The target was a rhodanese-related sulfurtransferase from Saprospirales.

Target sequence: MQESPPSCPIPRWQLLKQELKNVGPEEFDHLRAAAEKGTLIDVRSEAEYGDFHLEGARNINYLGPNFLEEMDRLDPDKTYLVYCRSGRRSVRACTLMKNAGLKNLVHLDGGINAYAE

Starting minibinder: SFARDFRAYEAQYADRVAKIPGLHWRLLRDFAIGQGLDPEAVDRLTNRLEDENIPFEGDLAAFERLYDAQ

Folding the sequences together gives this model.
Amino acid sequence: MQESPPSCPIPRWQLLKQELKNVGPEEFDHLRAAAEKGTLIDVRSEAEYGDFHLEGARNINYLGPNFLEEMDRLDPDKTYLVYCRSGRRSVRACTLMKNAGLKNLVHLDGGINAYAE
Amino acid sequence: SFARDFRAYEAQYADRVAKIPGLHWRLLRDFAIGQGLDPEAVDRLTNRLEDENIPFEGDLAAFERLYDAQ
Repeated sequence: MQESPPSCPIPRWQLLKQELKNVGPEEFDHLRAAAEKGTLIDVRSEAEYGDFHLEGARNINYLGPNFLEEMDRLDPDKTYLVYCRSGRRSVRACTLMKNAGLKNLVHLDGGINAYAE
Repeated sequence: SFARDFRAYEAQYADRVAKIPGLHWRLLRDFAIGQGLDPEAVDRLTNRLEDENIPFEGDLAAFERLYDAQ
């Protein structure tokens, strides 16, 4: 039995990320080229989405007041591709979605920032 | 009190809270912002508390004290 936590604690969002299917930009692009309409989810703010977003993305703002209602409308049998700017919001969004019964989630590791690097 | 009022708010979602791990953090954030607390301070505090992996029951009491101390 482990007697103590690690000496350098891992942030909770990184522990949550380990439970997700994380893919890099190249694999994410491959998967979204074949994705069903409406299954590419941008969880950033409306302002961020309006400035720029991946083609075909649907905005469901994780920090917005309607996130739970929009999540409830998603089809749990579909595969959703989820991203934000850096990956932190999208990890928390995916975790809540997964816990709510959405079984098939693909997370863009590093968010859209990963494309610019 | 904040805690009593939050529990009344949360009770509207009792079935979902029981079924969806982590939903209570989302509800706490939404409730606090709806009570007029500063959204950025609420977001920073709830993320910190969740990241410290403290059971939510203790965290609700801690949230009220820590926010008031800010």

All structures, and the effect of every edit, were inferred from computational predictions rather than measured.

The first variant carried N53S, and predicted affinity increased sharply. The starting binder had no reliable placement on the target, whereas this one docked with its loop residue S53 grazing target P9 and I10. A shorter side chain may have fitted more easily beside that target loop, although such light contact hardly explained so large a gain. The variant became the baseline, the design on which further edits were made.

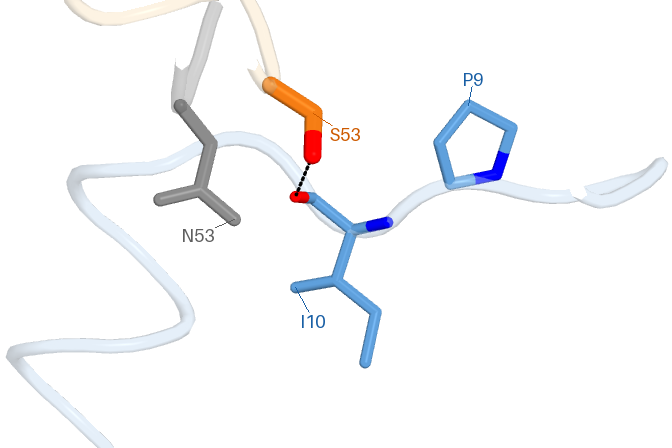
N53S beside target P9 and I10, with the old binder laid onto the new pose (old side chain gray, new orange, target residues blue). Only one of the repeated predictions is pictured each time, with dashes for its possible hydrogen bonds; some don't hold up in repeat predictions, and the text doesn't count them.

D30W, in the binder's second helix, ranked far lower. The aspartate had made no consistent contact with the target, yet with tryptophan the complex lost its defined arrangement. In this background, the interface apparently could not accommodate the large ring.

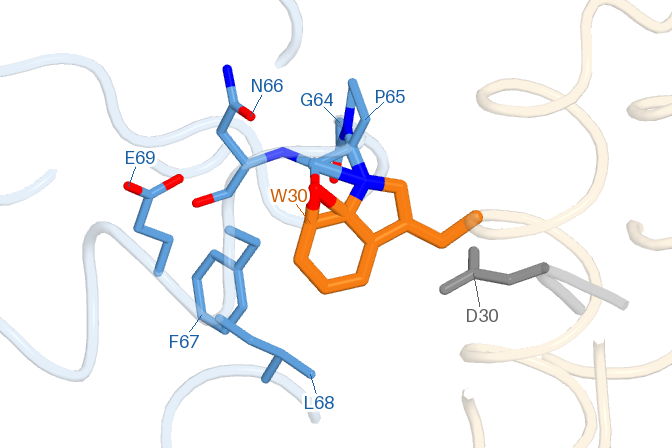
D30W with target residues G64 through E69.

G22F, R26L and N47E were tried together and were expected to reduce affinity greatly. In the baseline, binder G22 lay lightly against target L96, binder R26 hydrogen-bonded to the backbone of target Y62 and G64 while resting on L63, and binder N47 shared a backbone hydrogen bond with target R88. The variant had no dependable binding mode. Leucine cannot reproduce arginine's side-chain hydrogen bonds, but any of the edits could have been responsible.

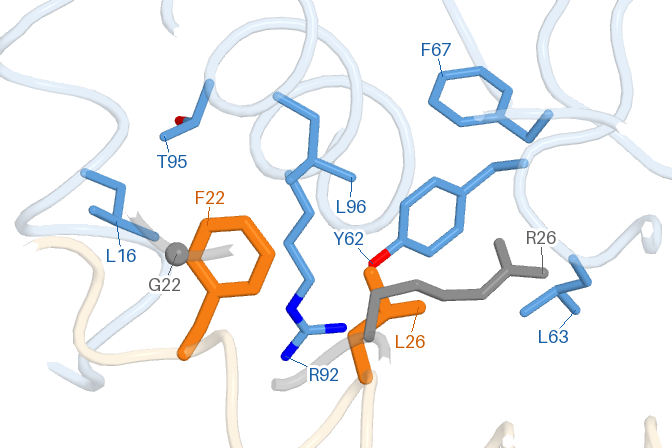
R26L and G22F with target L16, Y62, L63, F67, R92, T95 and L96.

With D59Y, in the fourth helix, predicted affinity increased. The edit gave up a salt bridge to target R12, and the tyrosine found no lasting partner. Elsewhere, binder N47 gained packing and a hydrogen bond with target R88, and binder R26 moved its packing from target L63 to L96. Binder I20 left target L96, and binder E50 lost a backbone bond to target R12. The benefit was therefore probably indirect. Y59 was carried forward.

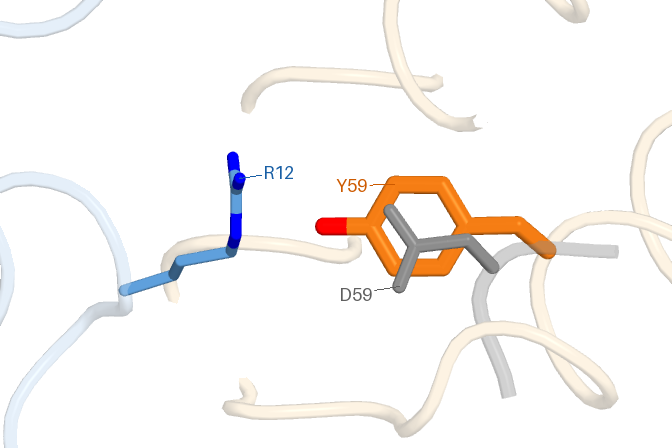
D59Y with target R12.

T46F, in the third helix, brought a steep decrease in predicted affinity. Threonine had only brushed target R92, but phenylalanine kept no regular contact at all, and the hydrogen bond from binder N47 to target R88 disappeared. The ring may have been too bulky for this polar spot.

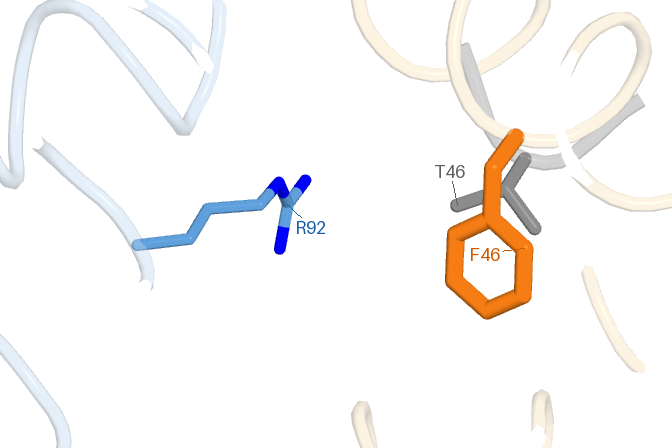
T46F with target R92.

The S53G variant ranked higher and became the baseline. Serine had packed against target P9 and hydrogen-bonded to the backbone of I10, while glycine merely skimmed both. Binder N47 again lost its hydrogen bond to target R88, so that loss was not necessarily damaging. The contacts did not explain the gain, but the progression from asparagine to serine to glycine suggested that this loop position favored small size or backbone freedom.

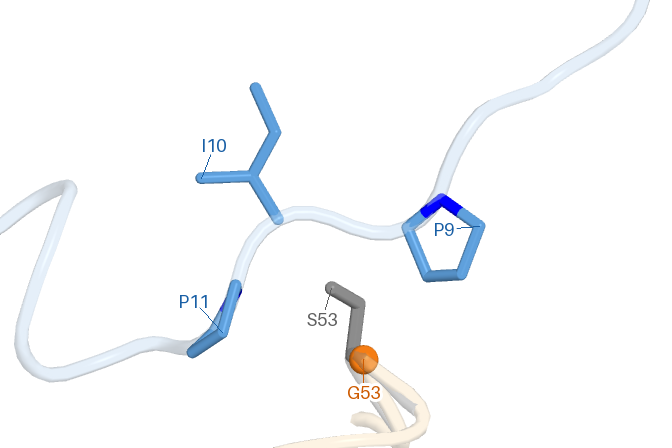
S53G with target P9, I10 and P11.

D30W was tried again on the updated baseline, and predicted affinity decreased heavily. As before, an aspartate without a regular partner gave way to a tryptophan that left the binder's placement uncertain. Y59 and G53 had not made the ring acceptable.

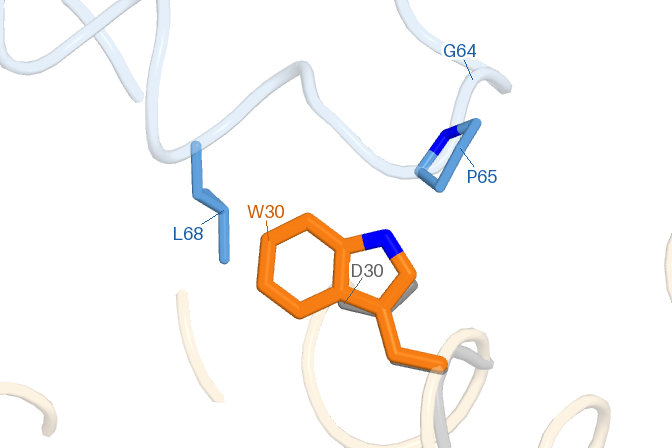
D30W laid onto the earlier design's pose, with target G64, P65 and L68.

The combination of I20D, W25F and R26D was expected to reduce affinity. Binder I20 had packed against target N99 and A100, whereas D20 scarcely reached N99. Binder F25 retained the tryptophan's packing on target R12. Binder D26 stayed against target L96 but exchanged arginine's bonds to the Y62 and G64 backbone for a salt bridge with R12. The whole binder shifted, gaining contacts with target R12, Y62 and L68 while its P21 let go of target N99 and its L23 left target L68. A loosened binder loop was a plausible cause, though the edits could not be judged separately.

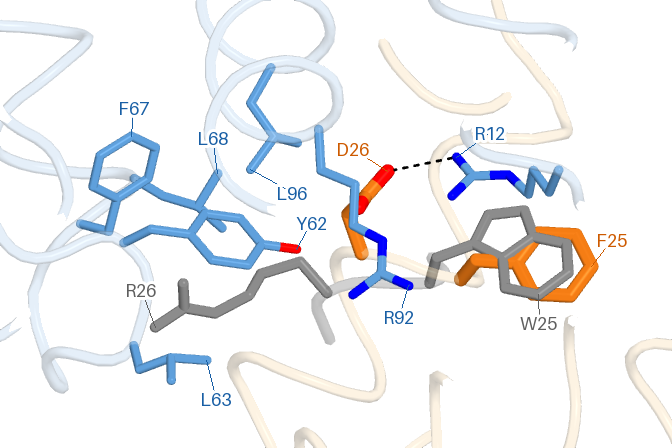
R26D and W25F with target R12, Y62, L63, F67, L68, R92 and L96.

D30R ranked far below the baseline. Although the aspartate had no stable contact to lose, arginine left the binder without a convincing docking position. A long cationic side chain may have been a poor match near target L68, particularly with binder R26 and R29 already on the same helix.

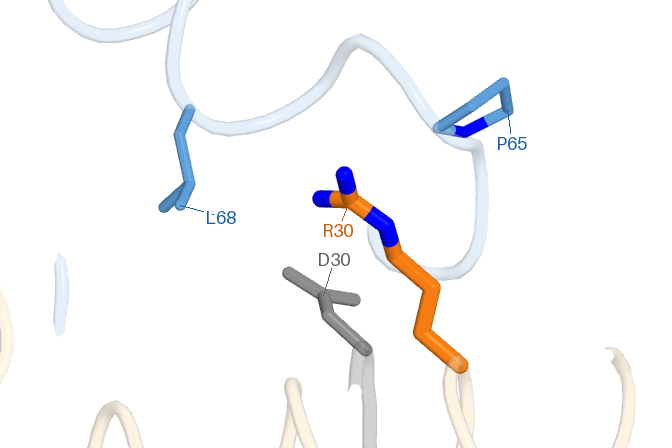
D30R with target P65 and L68.

R26D on its own increased predicted affinity and was kept. Arginine had bonded to the backbone of target Y62 and G64; aspartate instead hydrogen-bonded to the Y62 side chain and preserved the packing on L96. One helical turn away, binder R29 gave up a bond to the backbone of target L63 and engaged Y62 through packing and hydrogen bonds. Binder L23 and E50 lost packing on target L68 and P11, respectively. Closer engagement of the tyrosine seemed to outweigh these losses, and the earlier setback with I20D and W25F could not be blamed on R26D alone.

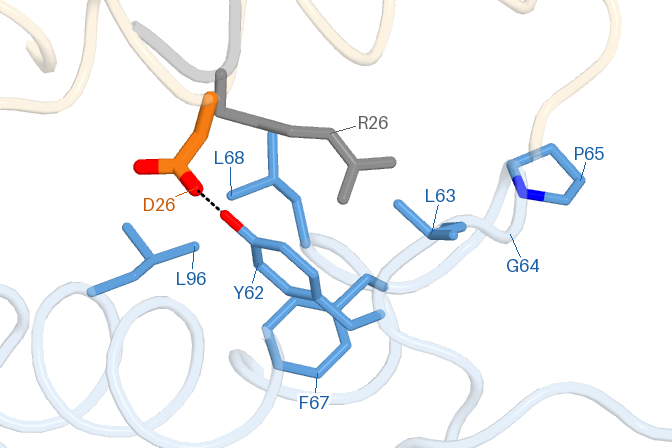
R26D with target Y62, L63, G64, P65, F67, L68 and L96.

R29V left predicted affinity essentially unchanged and was not adopted. Valine lost all of arginine's contacts with target Y62 and only just reached L63. Binder I33 also left target L63, and binder E50 lost its bond to the backbone of target W13, while binder T46 gained packing on target R92. Despite its many contacts, R29 appeared to contribute little on balance, perhaps because holding a flexible, charged side chain in place has a cost.

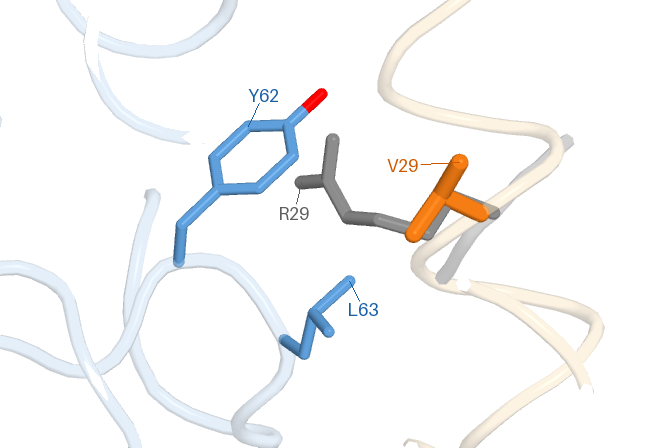
R29V with target Y62 and L63.

The next variant combined D30W, N47D and E50D and was expected to enhance affinity; all three entered the baseline. Where binder D30 had only grazed target G64 and L68, W30 settled among L63, F67, L68 and L96 and hydrogen-bonded to the backbone of Y62. Such a site suits an indole, which offers a broad nonpolar face and a hydrogen-bond donor. Binder Y13 and R16 also closed onto target L68, and binder D26 replaced R29 in packing against target Y62.

In the third helix, binder D47 kept asparagine's contacts with target R88 and turned a hydrogen bond with R92 into a salt bridge. The shorter binder D50 retained packing on target R12 and W13 and the salt bridge to R92. It lost glutamate's salt bridges to R12 and R88 and its bond to the W13 backbone, but gained a main-chain hydrogen bond with R12. Since D30W had twice ranked far lower alone, its fit presumably depended on the accompanying edits, the earlier R26D, or both. No single edit could be credited with the gain.

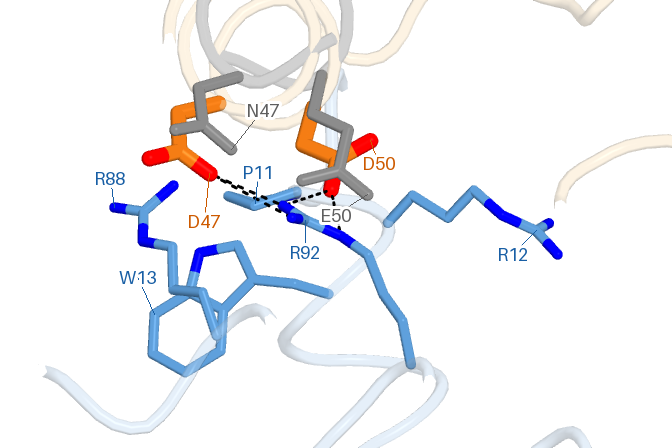
E50D and N47D with target P11, R12, W13, R88 and R92.

P21L ranked level with the baseline, and proline stayed. Both residues packed against target N99 and shared a backbone hydrogen bond with it, so this loop contact did not seem to require the proline ring.

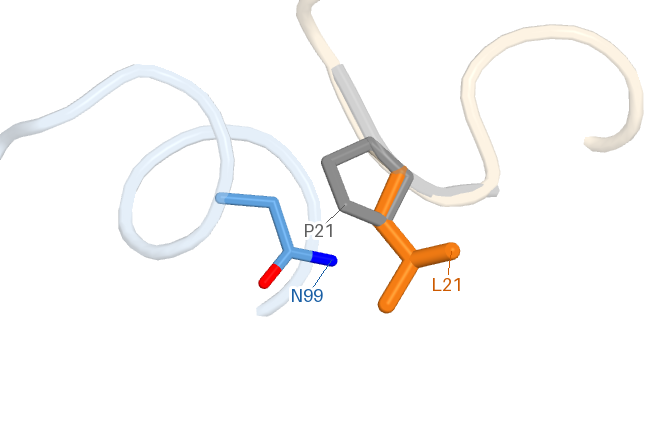
P21L with target N99.

Predicted affinity decreased sharply with D26V. Valine still packed against target Y62 and L96 but could not hydrogen-bond to the tyrosine. Binder D43 also lost its salt bridge to target R92, and binder D50 its packing on target R12. New packing by binder L23 and R29 did not compensate, suggesting that position 26 needed a polar group as well as surface contact.

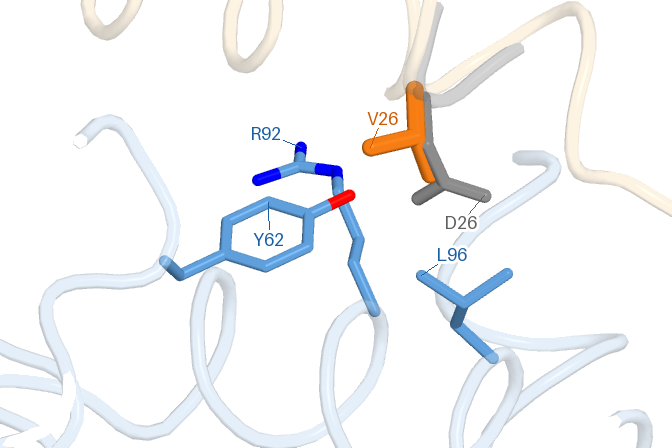
D26V with target Y62, R92 and L96.

W25Y made no appreciable difference to predicted affinity and was set aside. Tyrosine lay against target R12 as tryptophan had. Binder D50 gained a main-chain bond with target W13, while binder R29 lost its packing on target L63.

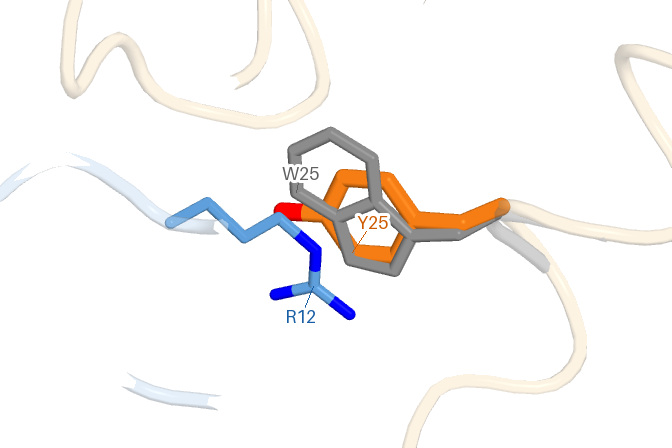
W25Y with target R12.

The W25F variant ranked about the same as the baseline, which kept tryptophan. Phenylalanine also rested on target R12, and new main-chain bonds from binder D50 and E52 to target W13 and R12, respectively, brought no evident advantage. An aromatic face against the arginine appeared sufficient, whichever ring supplied it.

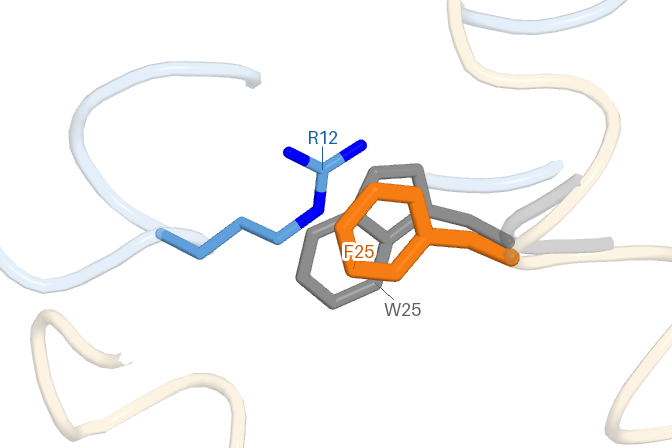
W25F with target R12.

The best design overall carried R26D, D30W, N47D, E50D, N53G (by way of serine) and D59Y. It ranked far higher than the starting binder and had a confidently predicted interface.

Final sequence: SFARDFRAYEAQYADRVAKIPGLHWDLLRWFAIGQGLDPEAVDRLTDRLDDEGIPFEGYLAAFERLYDAQ

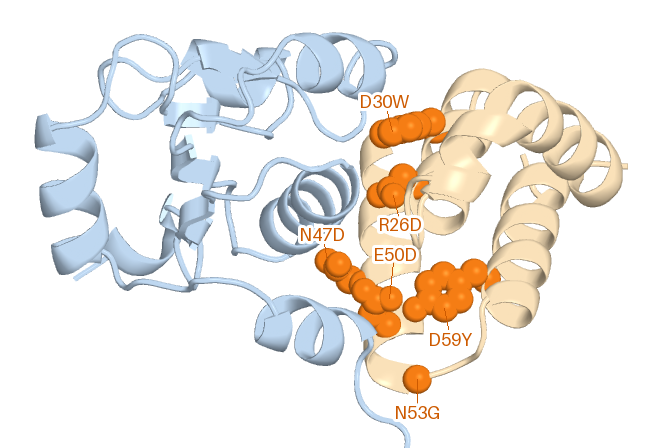
The final complex, with the target pale blue, the binder pale orange and side chains that differ from the start as orange spheres.

Taken together, the predictions favored a binder that matched two kinds of target surface. At the nonpolar patch of target L63, F67, L68 and L96, they favored tryptophan at binder position 30, flanked by Y13, R16 and I33, though the ring was accepted only alongside D26, D47 and D50. Position 26 did best with aspartate, a short hydrogen-bond acceptor for target Y62. At the basic patch of target R12, R88, R89 and R92, they favored an acidic helix bearing D43, D47, D50 and D51, with an aromatic ring at binder position 25 against target R12. Binder I20 and P21 added nonpolar packing around target N99, and glycine was preferred at binder position 53.

The predictions disfavored valine at binder position 26, arginine at 30, phenylalanine at 46, and tryptophan at 30 in the earlier backgrounds. Positions 21, 25 and 29 tolerated the single edits tried there, and so appeared to offer the most freedom.